# Reading a nanobody's grip on a helical, tyrosine-rich surface

The surface covered here is helical, with two tyrosines at its centre, greasy side chains nearby and polar groups around the edges. It belongs to a bacterial DUF721 domain-containing protein, and the binder is a nanobody, a single antibody domain that makes contact mainly through three loops, CDR1, CDR2 and CDR3. Every structure and every binding outcome described below is computed; none has been measured in a laboratory.

Target sequence: MKRKKFSIKPSQIPDIKTVLNETLKGSSLRLLLNKGVIINLFNEIINSLNPIFNSTVKVEDLNLKTKIIVVNVKNSTVKNEIFMYRSYIMNMINEKAGKKVINKIIFK

Starting nanobody sequence: QVQLVESGGGLVQVGGSLRLSCVVSGSTFSGAIIGWYRQAPGKRREMVADILPNGGTSYAGSVKGRFTISRDNAKKTSYLQMNNVKPEDTGVYYCRLYSSGDYWGQGTQVTVSS

The predicted pose of the binder on its target:
Amino acid sequence: MKRKKFSIKPSQIPDIKTVLNETLKGSSLRLLLNKGVIINLFNEIINSLNPIFNSTVKVEDLNLKTKIIVVNVKNSTVKNEIFMYRSYIMNMINEKAGKKVINKIIFK
Amino acid sequence: QVQLVESGGGLVQVGGSLRLSCVVSGSTFSGAIIGWYRQAPGKRREMVADILPNGGTSYAGSVKGRFTISRDNAKKTSYLQMNNVKPEDTGVYYCRLYSSGDYWGQGTQVTVSS
Repeated sequence: MKRKKFSIKPSQIPDIKTVLNETLKGSSLRLLLNKGVIINLFNEIINSLNPIFNSTVKVEDLNLKTKIIVVNVKNSTVKNEIFMYRSYIMNMINEKAGKKVINKIIFK
Repeated sequence: QVQLVESGGGLVQVGGSLRLSCVVSGSTFSGAIIGWYRQAPGKRREMVADILPNGGTSYAGSVKGRFTISRDNAKKTSYLQMNNVKPEDTGVYYCRLYSSGDYWGQGTQVTVSS
């Protein structure tokens, strides 16, 4: 298993105003903000679909260059269910972001 | 073959009301998400409203409180009730179905006149 580059849990997404202020201090923090924002959008959207998804579906990796998000789903029934919503999830992320930030979701 | 047919568009006065319908055939409806989108001339297609299988709804800020999305699973139909319409509501309205696939209707024109 590869080392995780970014692991923000849904309940731990920092306040946007606080993160923006810290971004002024360095490029490394700016990268985390971009990934954190997209992961937060993903988690909010799946929660609106079914709150059970938040406890079962975990973001494993996000590549901002290729625009691919990788999610781990521990339960095969949940995996089949959330897969059905993949287009909706991507569209809502991109709409809320104001540009295309995700073009593929990989469910492991 | 999945088909989405929008209807109910037309000319409506500022402050008036209009009800759009989207009839779905060839697909499972009750488990699907239905979205309504619109496109004004020279602008990007934007989300207006969506409705989840459990009845949960969300709205674009520009239409919240004025538009209501609903669904009738028995008729495989979604409705968009447009109240207190404004000139900026003018555009082509599209129904979108998120099911085993991702499908669009042909669109219905809404024109708001003063």

Residues are numbered sequentially along each chain, not by an antibody scheme.

In the starting model, the binder's Ile33 in CDR1 rests against the target's Tyr85 and Tyr88. From CDR2, Asp50 hydrogen-bonds to Tyr88 and Leu52 covers Leu49. From CDR3, Tyr98 lies against Ser87 and Tyr88, while Asp102 also meets Ser87. Each variant below starts from the running best, which changes only when a variant outranks it.

## 1. Gly31Arg/Arg96Gln/Tyr98Arg

Gly31 in CDR1 grazes the target's Met84 and Tyr85. In CDR3, Arg96 lightly touches Asn91, and Tyr98 packs against Ser87 and Tyr88. The mutations add a long, charged side chain at 31, remove a charge at 96 and replace an aromatic ring with a charged chain at 98.

The variant ranks far lower in the prediction, so the starting design remains the running best. The model finds no dependable placement for the altered binder. Losing the aromatic Tyr98 surface may contribute, but three mutations arrive together and none can be blamed alone.

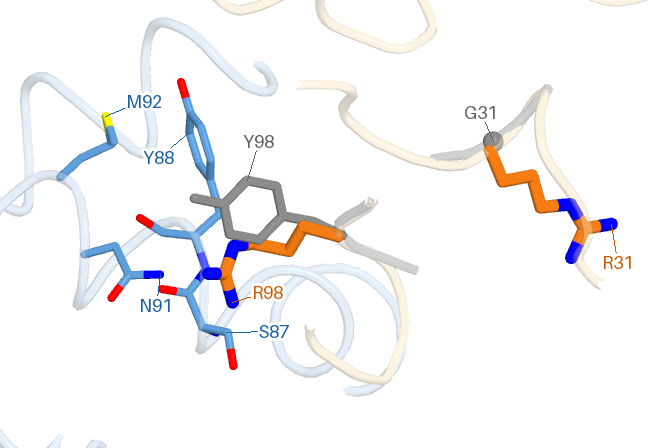
Gly31Arg and Tyr98Arg laid onto the earlier design's pose, with the old side chains gray, the new ones orange and target residues Ser87, Tyr88, Asn91 and Met92 blue. The close-ups each come from a single predicted structure, whose polar contacts are dashed; the description keeps to bonds found in a majority of the models.

## 2. Gly31Asp/Leu52Pro/Asn54Leu

Gly31 again sits beside Met84 and Tyr85. In CDR2, Leu52 packs on the target's Leu49, and Asn54 brushes the same residue. This variant puts a negative charge at 31, a rigid proline at 52 and a greasy side chain at 54.

It is expected to reduce affinity, and the running best stays in place. The predicted complex is too uncertain to read new contacts from. Proline's restriction of the loop backbone is one plausible problem, though the three effects cannot be separated here.

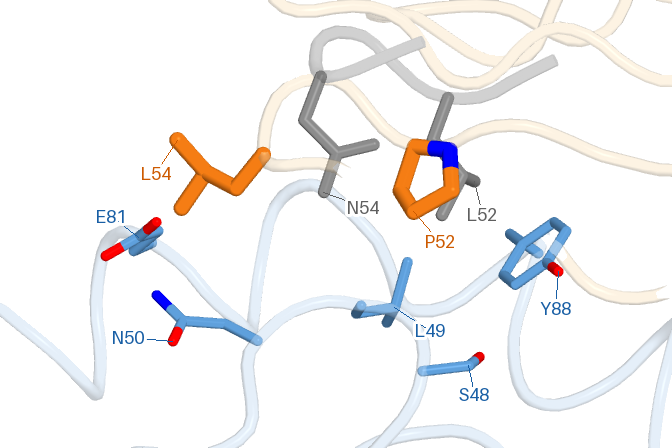
Leu52Pro and Asn54Leu, with target residues Ser48, Leu49, Asn50, Glu81 and Tyr88.

## 3. Pro53Gly/Tyr98Leu/Ser99Ala

Pro53 in CDR2 lies at the edge of Tyr85. In CDR3, Tyr98 covers Ser87 and Tyr88, and its neighbour Ser99 just reaches Met84. The mutations make position 53 more flexible, swap an aromatic residue for an aliphatic one at 98 and remove a hydroxyl at 99.

Predicted affinity decreases sharply, leaving the running best unchanged. No binding arrangement emerges with any certainty. Leucine keeps some greasy surface but lacks tyrosine's ring and hydroxyl, which may matter, with the other two mutations as possible contributors.

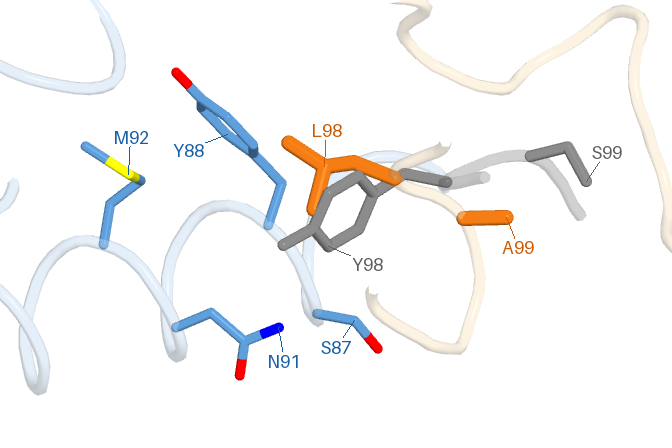
Tyr98Leu and Ser99Ala, with target residues Ser87, Tyr88, Asn91 and Met92.

## 4. Asn54Leu

Here a single CDR2 mutation replaces polar Asn54 with greasy leucine. In the running best, Asn54 makes only slight contact with the target's Leu49, so a leucine might seem a natural neighbour.

The variant comes out behind in the prediction and is not carried forward. Its placement on the target is unclear, so no new leucine-to-leucine contact can be claimed. Losing asparagine's polar group is a possible reason, but the light starting contact does not explain the result by itself.

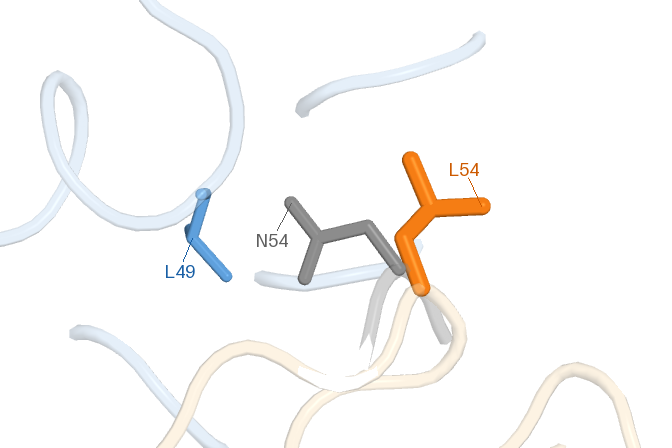
Asn54Leu, with target residue Leu49.

## 5. Leu52Trp/Tyr98Glu/Ser100Gly

Leu52 covers Leu49 from CDR2, Tyr98 packs on Ser87 and Tyr88 from CDR3, and Ser100 lightly meets Arg86. The mutations introduce a much larger ring at 52, a negative charge in place of the ring at 98 and the smallest residue at 100.

A large predicted loss follows, and the running best holds. The model cannot place this binder reliably. Trading an aromatic side chain for a charged one at 98 could weaken the contact with Tyr88, but the bulk at 52 and the change at 100 remain entangled with it.

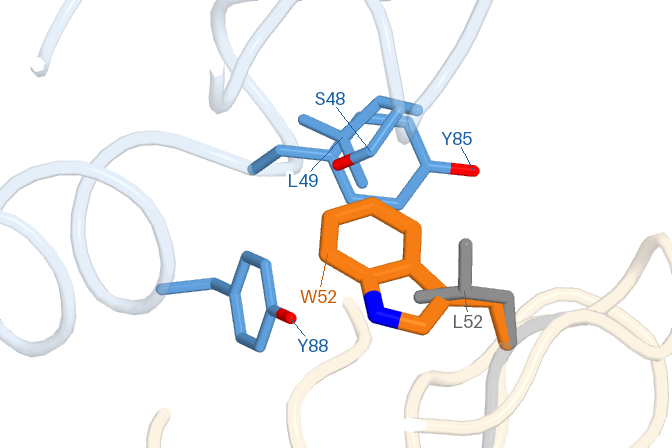
Leu52Trp laid onto the earlier design's pose, with target residues Ser48, Leu49, Tyr85 and Tyr88.

## 6. Ala32Gly/Pro53Gly/Tyr98Phe

Ala32 in CDR1 has no steady contact with the target. Pro53 skims Tyr85, and Tyr98 packs on Ser87 and Tyr88. Two mutations introduce flexible glycines; the third keeps the aromatic ring at 98 but removes its hydroxyl.

This variant ranks lower in the prediction, and the running best is kept. Its pose is not resolved well enough to compare contacts. The missing hydroxyl and the added loop flexibility are both candidates, and nothing here separates them.

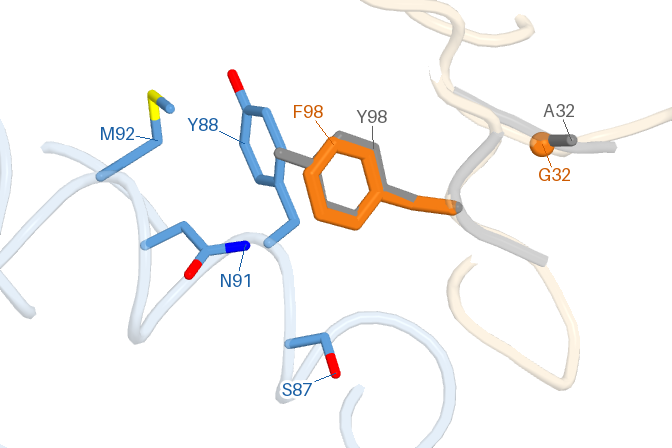
Ala32Gly and Tyr98Phe laid onto the earlier design's pose, with target residues Ser87, Tyr88, Asn91 and Met92.

## 7. Ser100Thr

Ser100 in CDR3 touches the target's Arg86 only lightly. Threonine keeps the hydroxyl and adds a methyl group, making this a conservative test of size.

Predicted affinity is essentially unchanged, so the running best stays as it was. Thr100 retains the same light contact with Arg86. The extra methyl group apparently neither finds a useful partner nor disturbs the interface much.

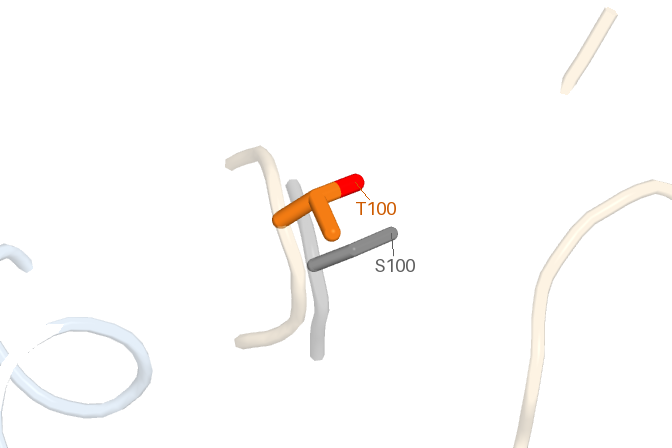
Ser100Thr, with no target residue close enough to be drawn.

## 8. Tyr98Leu

Tyr98 reaches from CDR3 to Ser87 and Tyr88 on the target. This variant makes just one mutation, exchanging that aromatic, hydroxyl-bearing side chain for leucine.

The mutation is expected to reduce affinity greatly, and the running best survives. The model no longer commits to a particular bound arrangement. With no other mutation present, the predicted loss belongs to this exchange; the likely reason is that leucine's greasy bulk does not replace tyrosine's combination of ring and hydroxyl.

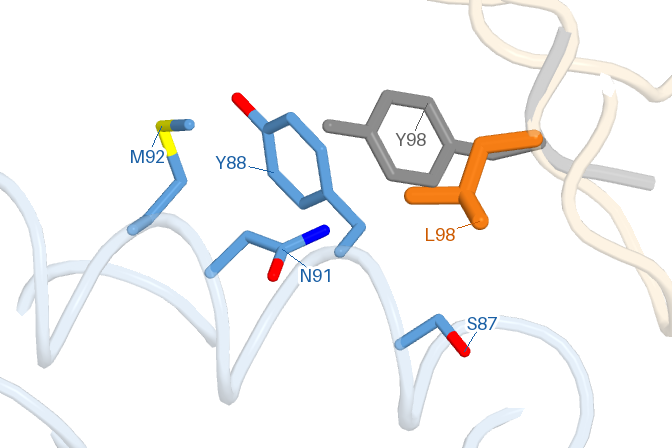
Tyr98Leu laid onto the earlier design's pose, with target residues Ser87, Tyr88, Asn91 and Met92.

## 9. Arg96Trp

Arg96 in CDR3 has only a glancing contact with the target's Asn91. Tryptophan removes its positive charge and substitutes a broad aromatic ring.

The variant falls far behind in the prediction, so Arg96 is retained. No trustworthy set of replacement contacts appears. Loss of the positive charge may be important, but the faint contact with Asn91 does not explain so large a drop.

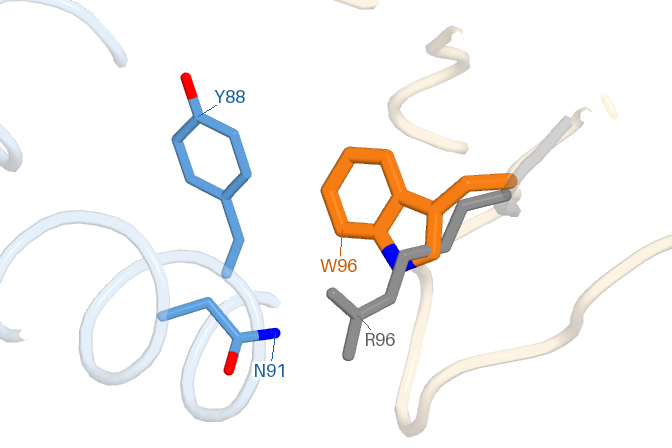
Arg96Trp laid onto the earlier design's pose, with target residues Tyr88 and Asn91.

## 10. Asp50Tyr/Pro53Arg/Asp102Asn

Asp50 in CDR2 hydrogen-bonds to Tyr88 and packs against it. Pro53 touches Tyr85, while Asp102 in CDR3 packs on Ser87. The mutations replace a small acid with a large ring, proline with a charged chain, and a second acid with its neutral relative.

Predicted affinity drops steeply, and none of these mutations is carried forward. The computed complex loses a clear mode of attachment. Tyrosine's greater bulk at 50 may disrupt the original fit, but the combination does not identify a single cause.

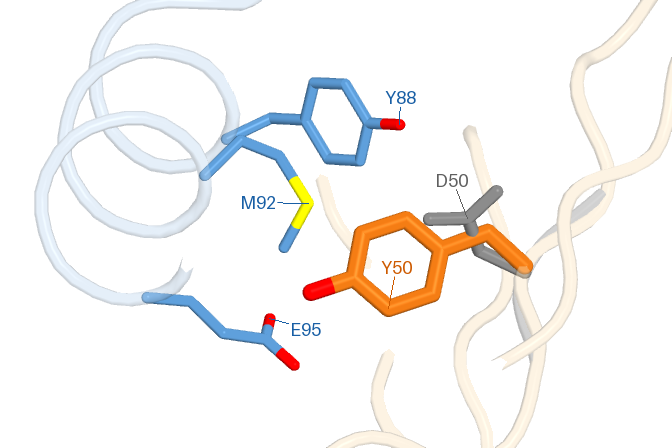
Asp50Tyr laid onto the earlier design's pose, with target residues Tyr88, Met92 and Glu95.

## 11. Tyr98Leu/Asp102Thr

Both mutations fall in CDR3. Tyr98 packs on Ser87 and Tyr88, and Asp102 shares the contact with Ser87. Leucine removes the ring at 98; threonine removes the negative charge at 102.

The prediction shows a large loss, and the running best remains unchanged. No stable picture of the interface is available. The absence of Tyr98 is a likely contributor, since leucine alone was also predicted to be harmful; the effect of threonine remains unknown.

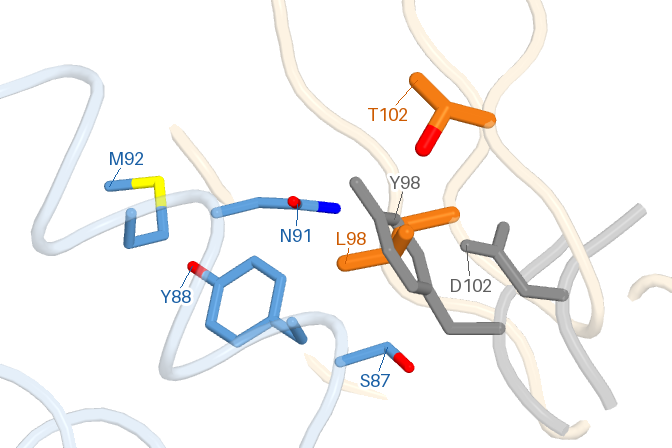
Tyr98Leu and Asp102Thr, with target residues Ser87, Tyr88, Asn91 and Met92.

## 12. Gly31Arg

Gly31 barely meets Met84 and Tyr85 from CDR1. The only mutation here gives it a long, positively charged side chain.

This time the variant comes out ahead in the prediction and becomes the running best. Arg31 packs on Met84, while its backbone hydrogen-bonds to Tyr85. The longer side chain probably helps by covering surface that glycine leaves open.

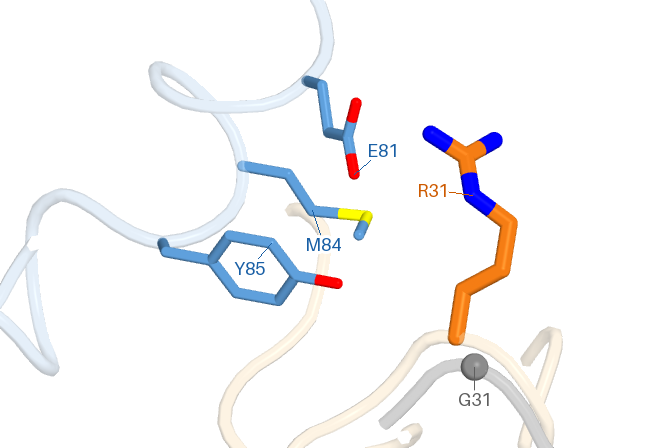
Gly31Arg, with target residues Glu81, Met84 and Tyr85.

## 13. Ser100Gly

In the new running best, the backbone of Ser100 hydrogen-bonds to Arg86. Glycine removes the side chain from this CDR3 position while leaving the backbone available.

The mutation is expected to enhance affinity, and it is carried forward. Gly100 keeps the backbone hydrogen bond to Arg86 and gains a backbone-to-backbone one with Met84, although Asp50's hydrogen bond to Tyr88 disappears. Glycine's small size and flexibility may let the loop approach more favourably.

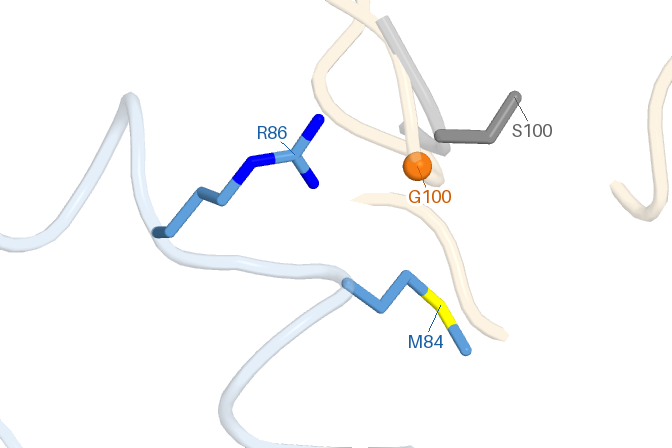
Ser100Gly, with target residues Met84 and Arg86.

## 14. Ile33Val/Ile34Val/Ser58Asn

Ile33 now packs on Leu49, Tyr85 and Tyr88. Its CDR1 neighbour Ile34 and Ser58 in CDR2 have no steady target contacts. The mutations trim two greasy side chains slightly and enlarge a polar one.

The variant ranks higher in the prediction and replaces the running best. Val33 still covers both tyrosines but gives up Leu49; Asn58 grazes Tyr88. Hydrogen bonds from Asp50 to Tyr88 and from Asp102 to Ser87 also appear. These polar contacts may offset the trimmed packing, but credit cannot be assigned to one mutation.

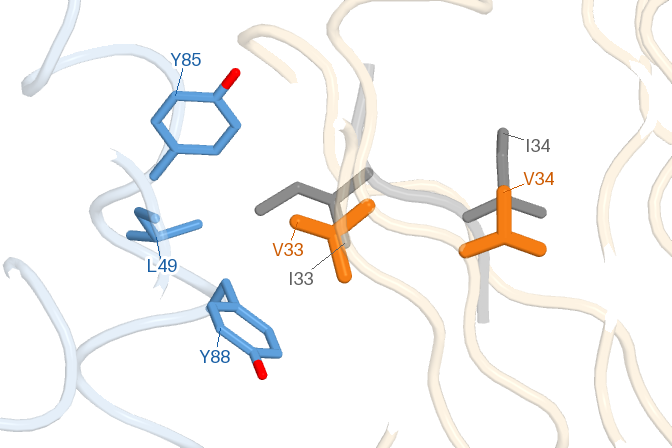
Ile33Val and Ile34Val, with target residues Leu49, Tyr85 and Tyr88.

## 15. Asp50Thr/Ser99Arg

Asp50 holds Tyr88 through a hydrogen bond and packing, while Ser99 only skirts Met84. One mutation removes a negative charge from CDR2; the other adds a long, positive side chain to CDR3.

There is a predicted gain, and both mutations enter the running best. Arg99 forms a salt bridge with Glu81, packs on Met84 and hydrogen-bonds to Tyr85. Thr50 keeps only light contact with Tyr88 and Met92, and framework residue Met47 now packs on Glu95. Some contacts are lost: Arg31 with Met84, Pro53 with Tyr85, and Asp102's hydrogen bond to Ser87. The opposite charges of Arg99 and Glu81 offer a likely reason for the gain, though the pair was tested together.

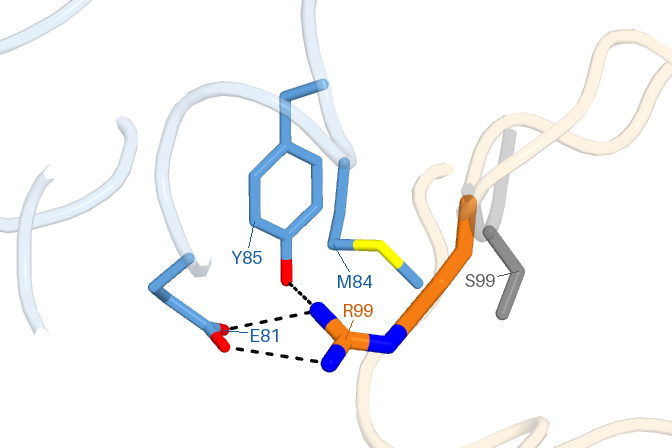
Ser99Arg, with target residues Glu81, Met84 and Tyr85.

## 16. Arg96Tyr

Arg96 still makes only slight contact with Asn91. Tyrosine replaces its positive charge with an aromatic ring and a hydroxyl.

Predicted affinity decreases greatly, and the running best keeps Arg96. The binder's placement becomes unreliable. As with tryptophan, the positive charge is gone, which may matter; the visible contacts still do not show why.

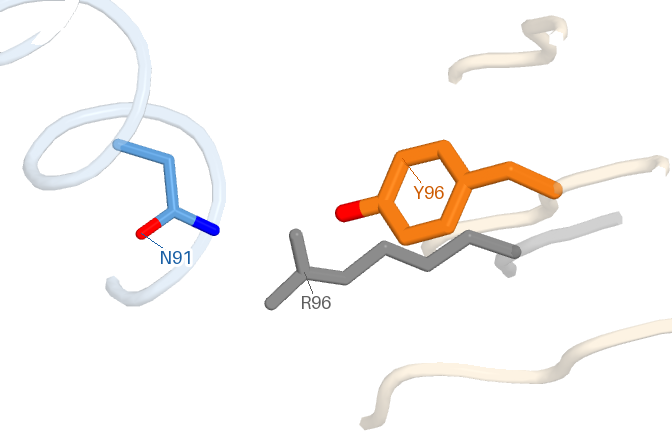
Arg96Tyr, with target residue Asn91.

## 17. Leu52Met/Tyr98His

Leu52 now packs on Ser48 and Tyr88, while Tyr98 covers Ser87 and Tyr88. Methionine offers a flexible greasy chain at 52; histidine offers a smaller, more polar ring at 98.

The variant ranks far lower in the prediction, so neither mutation is kept. Met52 gains contact with Leu49, yet His98 keeps only Tyr88. Gly100's backbone hydrogen bond to Arg86 and Asp102's packing on Ser87 are also lost. The smaller ring may provide a poorer fit, but methionine's share is unresolved.

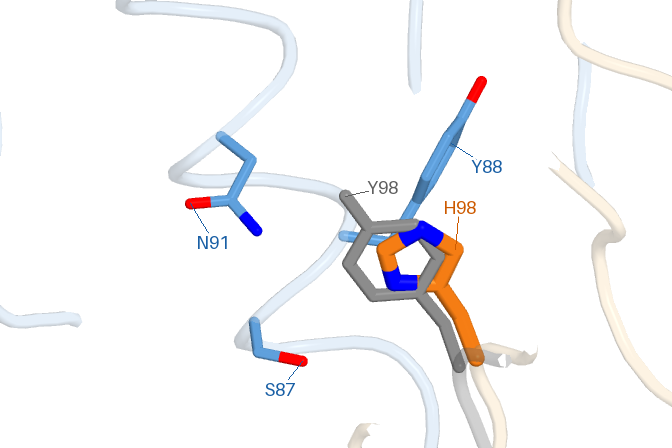
Tyr98His, with target residues Ser87, Tyr88 and Asn91.

## 18. Pro53His/Asn54Asp

Pro53 lies lightly against Tyr85, and the side chain of Asn54 now hydrogen-bonds to the backbone of Ser48. Histidine adds a polar ring at 53; aspartate puts a negative charge at 54.

A large predicted loss leaves the running best intact. His53 packs on Leu49 and hydrogen-bonds to its backbone, and Arg99 gains packing on Tyr85. However, Asp54 only grazes Ser48, and Gly100 loses its backbone hydrogen bond to Arg86. Replacing neutral asparagine with an acid may weaken the local fit, but the paired mutations leave the cause uncertain.

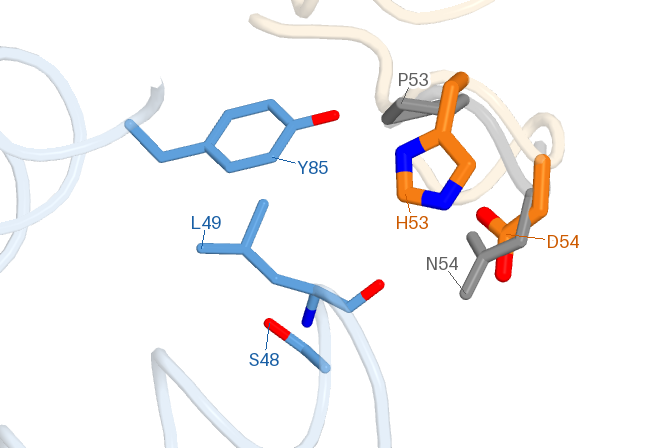
Pro53His and Asn54Asp, with target residues Ser48, Leu49 and Tyr85.

## The design that remains

The overall best is the variant from section 15, predicted to bind far better than the starting design. It combines Gly31Arg, Ile33Val, Ile34Val, Asp50Thr, Ser58Asn, Ser99Arg and Ser100Gly.

Final nanobody sequence: QVQLVESGGGLVQVGGSLRLSCVVSGSTFSRAVVGWYRQAPGKRREMVATILPNGGTNYAGSVKGRFTISRDNAKKTSYLQMNNVKPEDTGVYYCRLYRGGDYWGQGTQVTVSS

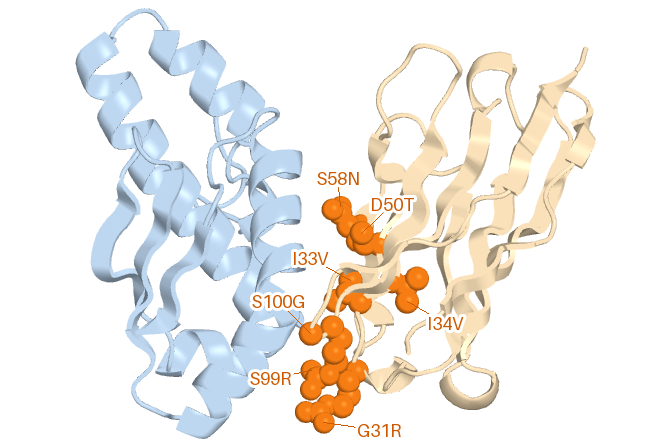
The whole final complex, with the target pale blue, the binder pale orange and the side chains that differ from the start shown as orange spheres.

## What this target wants from a binder

The predictions favor an aromatic, hydroxyl-bearing residue at binder position 98, against the target's Ser87 and Tyr88. Leucine fails there alone; arginine, glutamate, phenylalanine and histidine appear only in losing combinations. Nearby, position 100 favors glycine, whose backbone meets Met84 and Arg86, while threonine changes little.

Around Glu81, positive charge looks useful. In the final model, both Arg31 and Arg99 form salt bridges with it. Arginine at 31 helps when tested alone, whereas the case for Arg99 is tied to Asp50Thr. Arg96 is also best kept: tryptophan and tyrosine each bring a large predicted loss, even though its contacts do not explain why.

The tyrosine pair, Tyr85 and Tyr88, accepts a compact greasy residue at 33, and valine serves in the final design. Leucine at 52 covers Ser48 and Tyr88; its replacements all fared worse, but always alongside other mutations. At 54, neutral, polar asparagine is favored for its link to Ser48's backbone. Leucine there is predicted to hurt, and aspartate is doubtful. Changes to Pro53 and Asp102 also deserve caution, since none improved the prediction, though none was tested alone.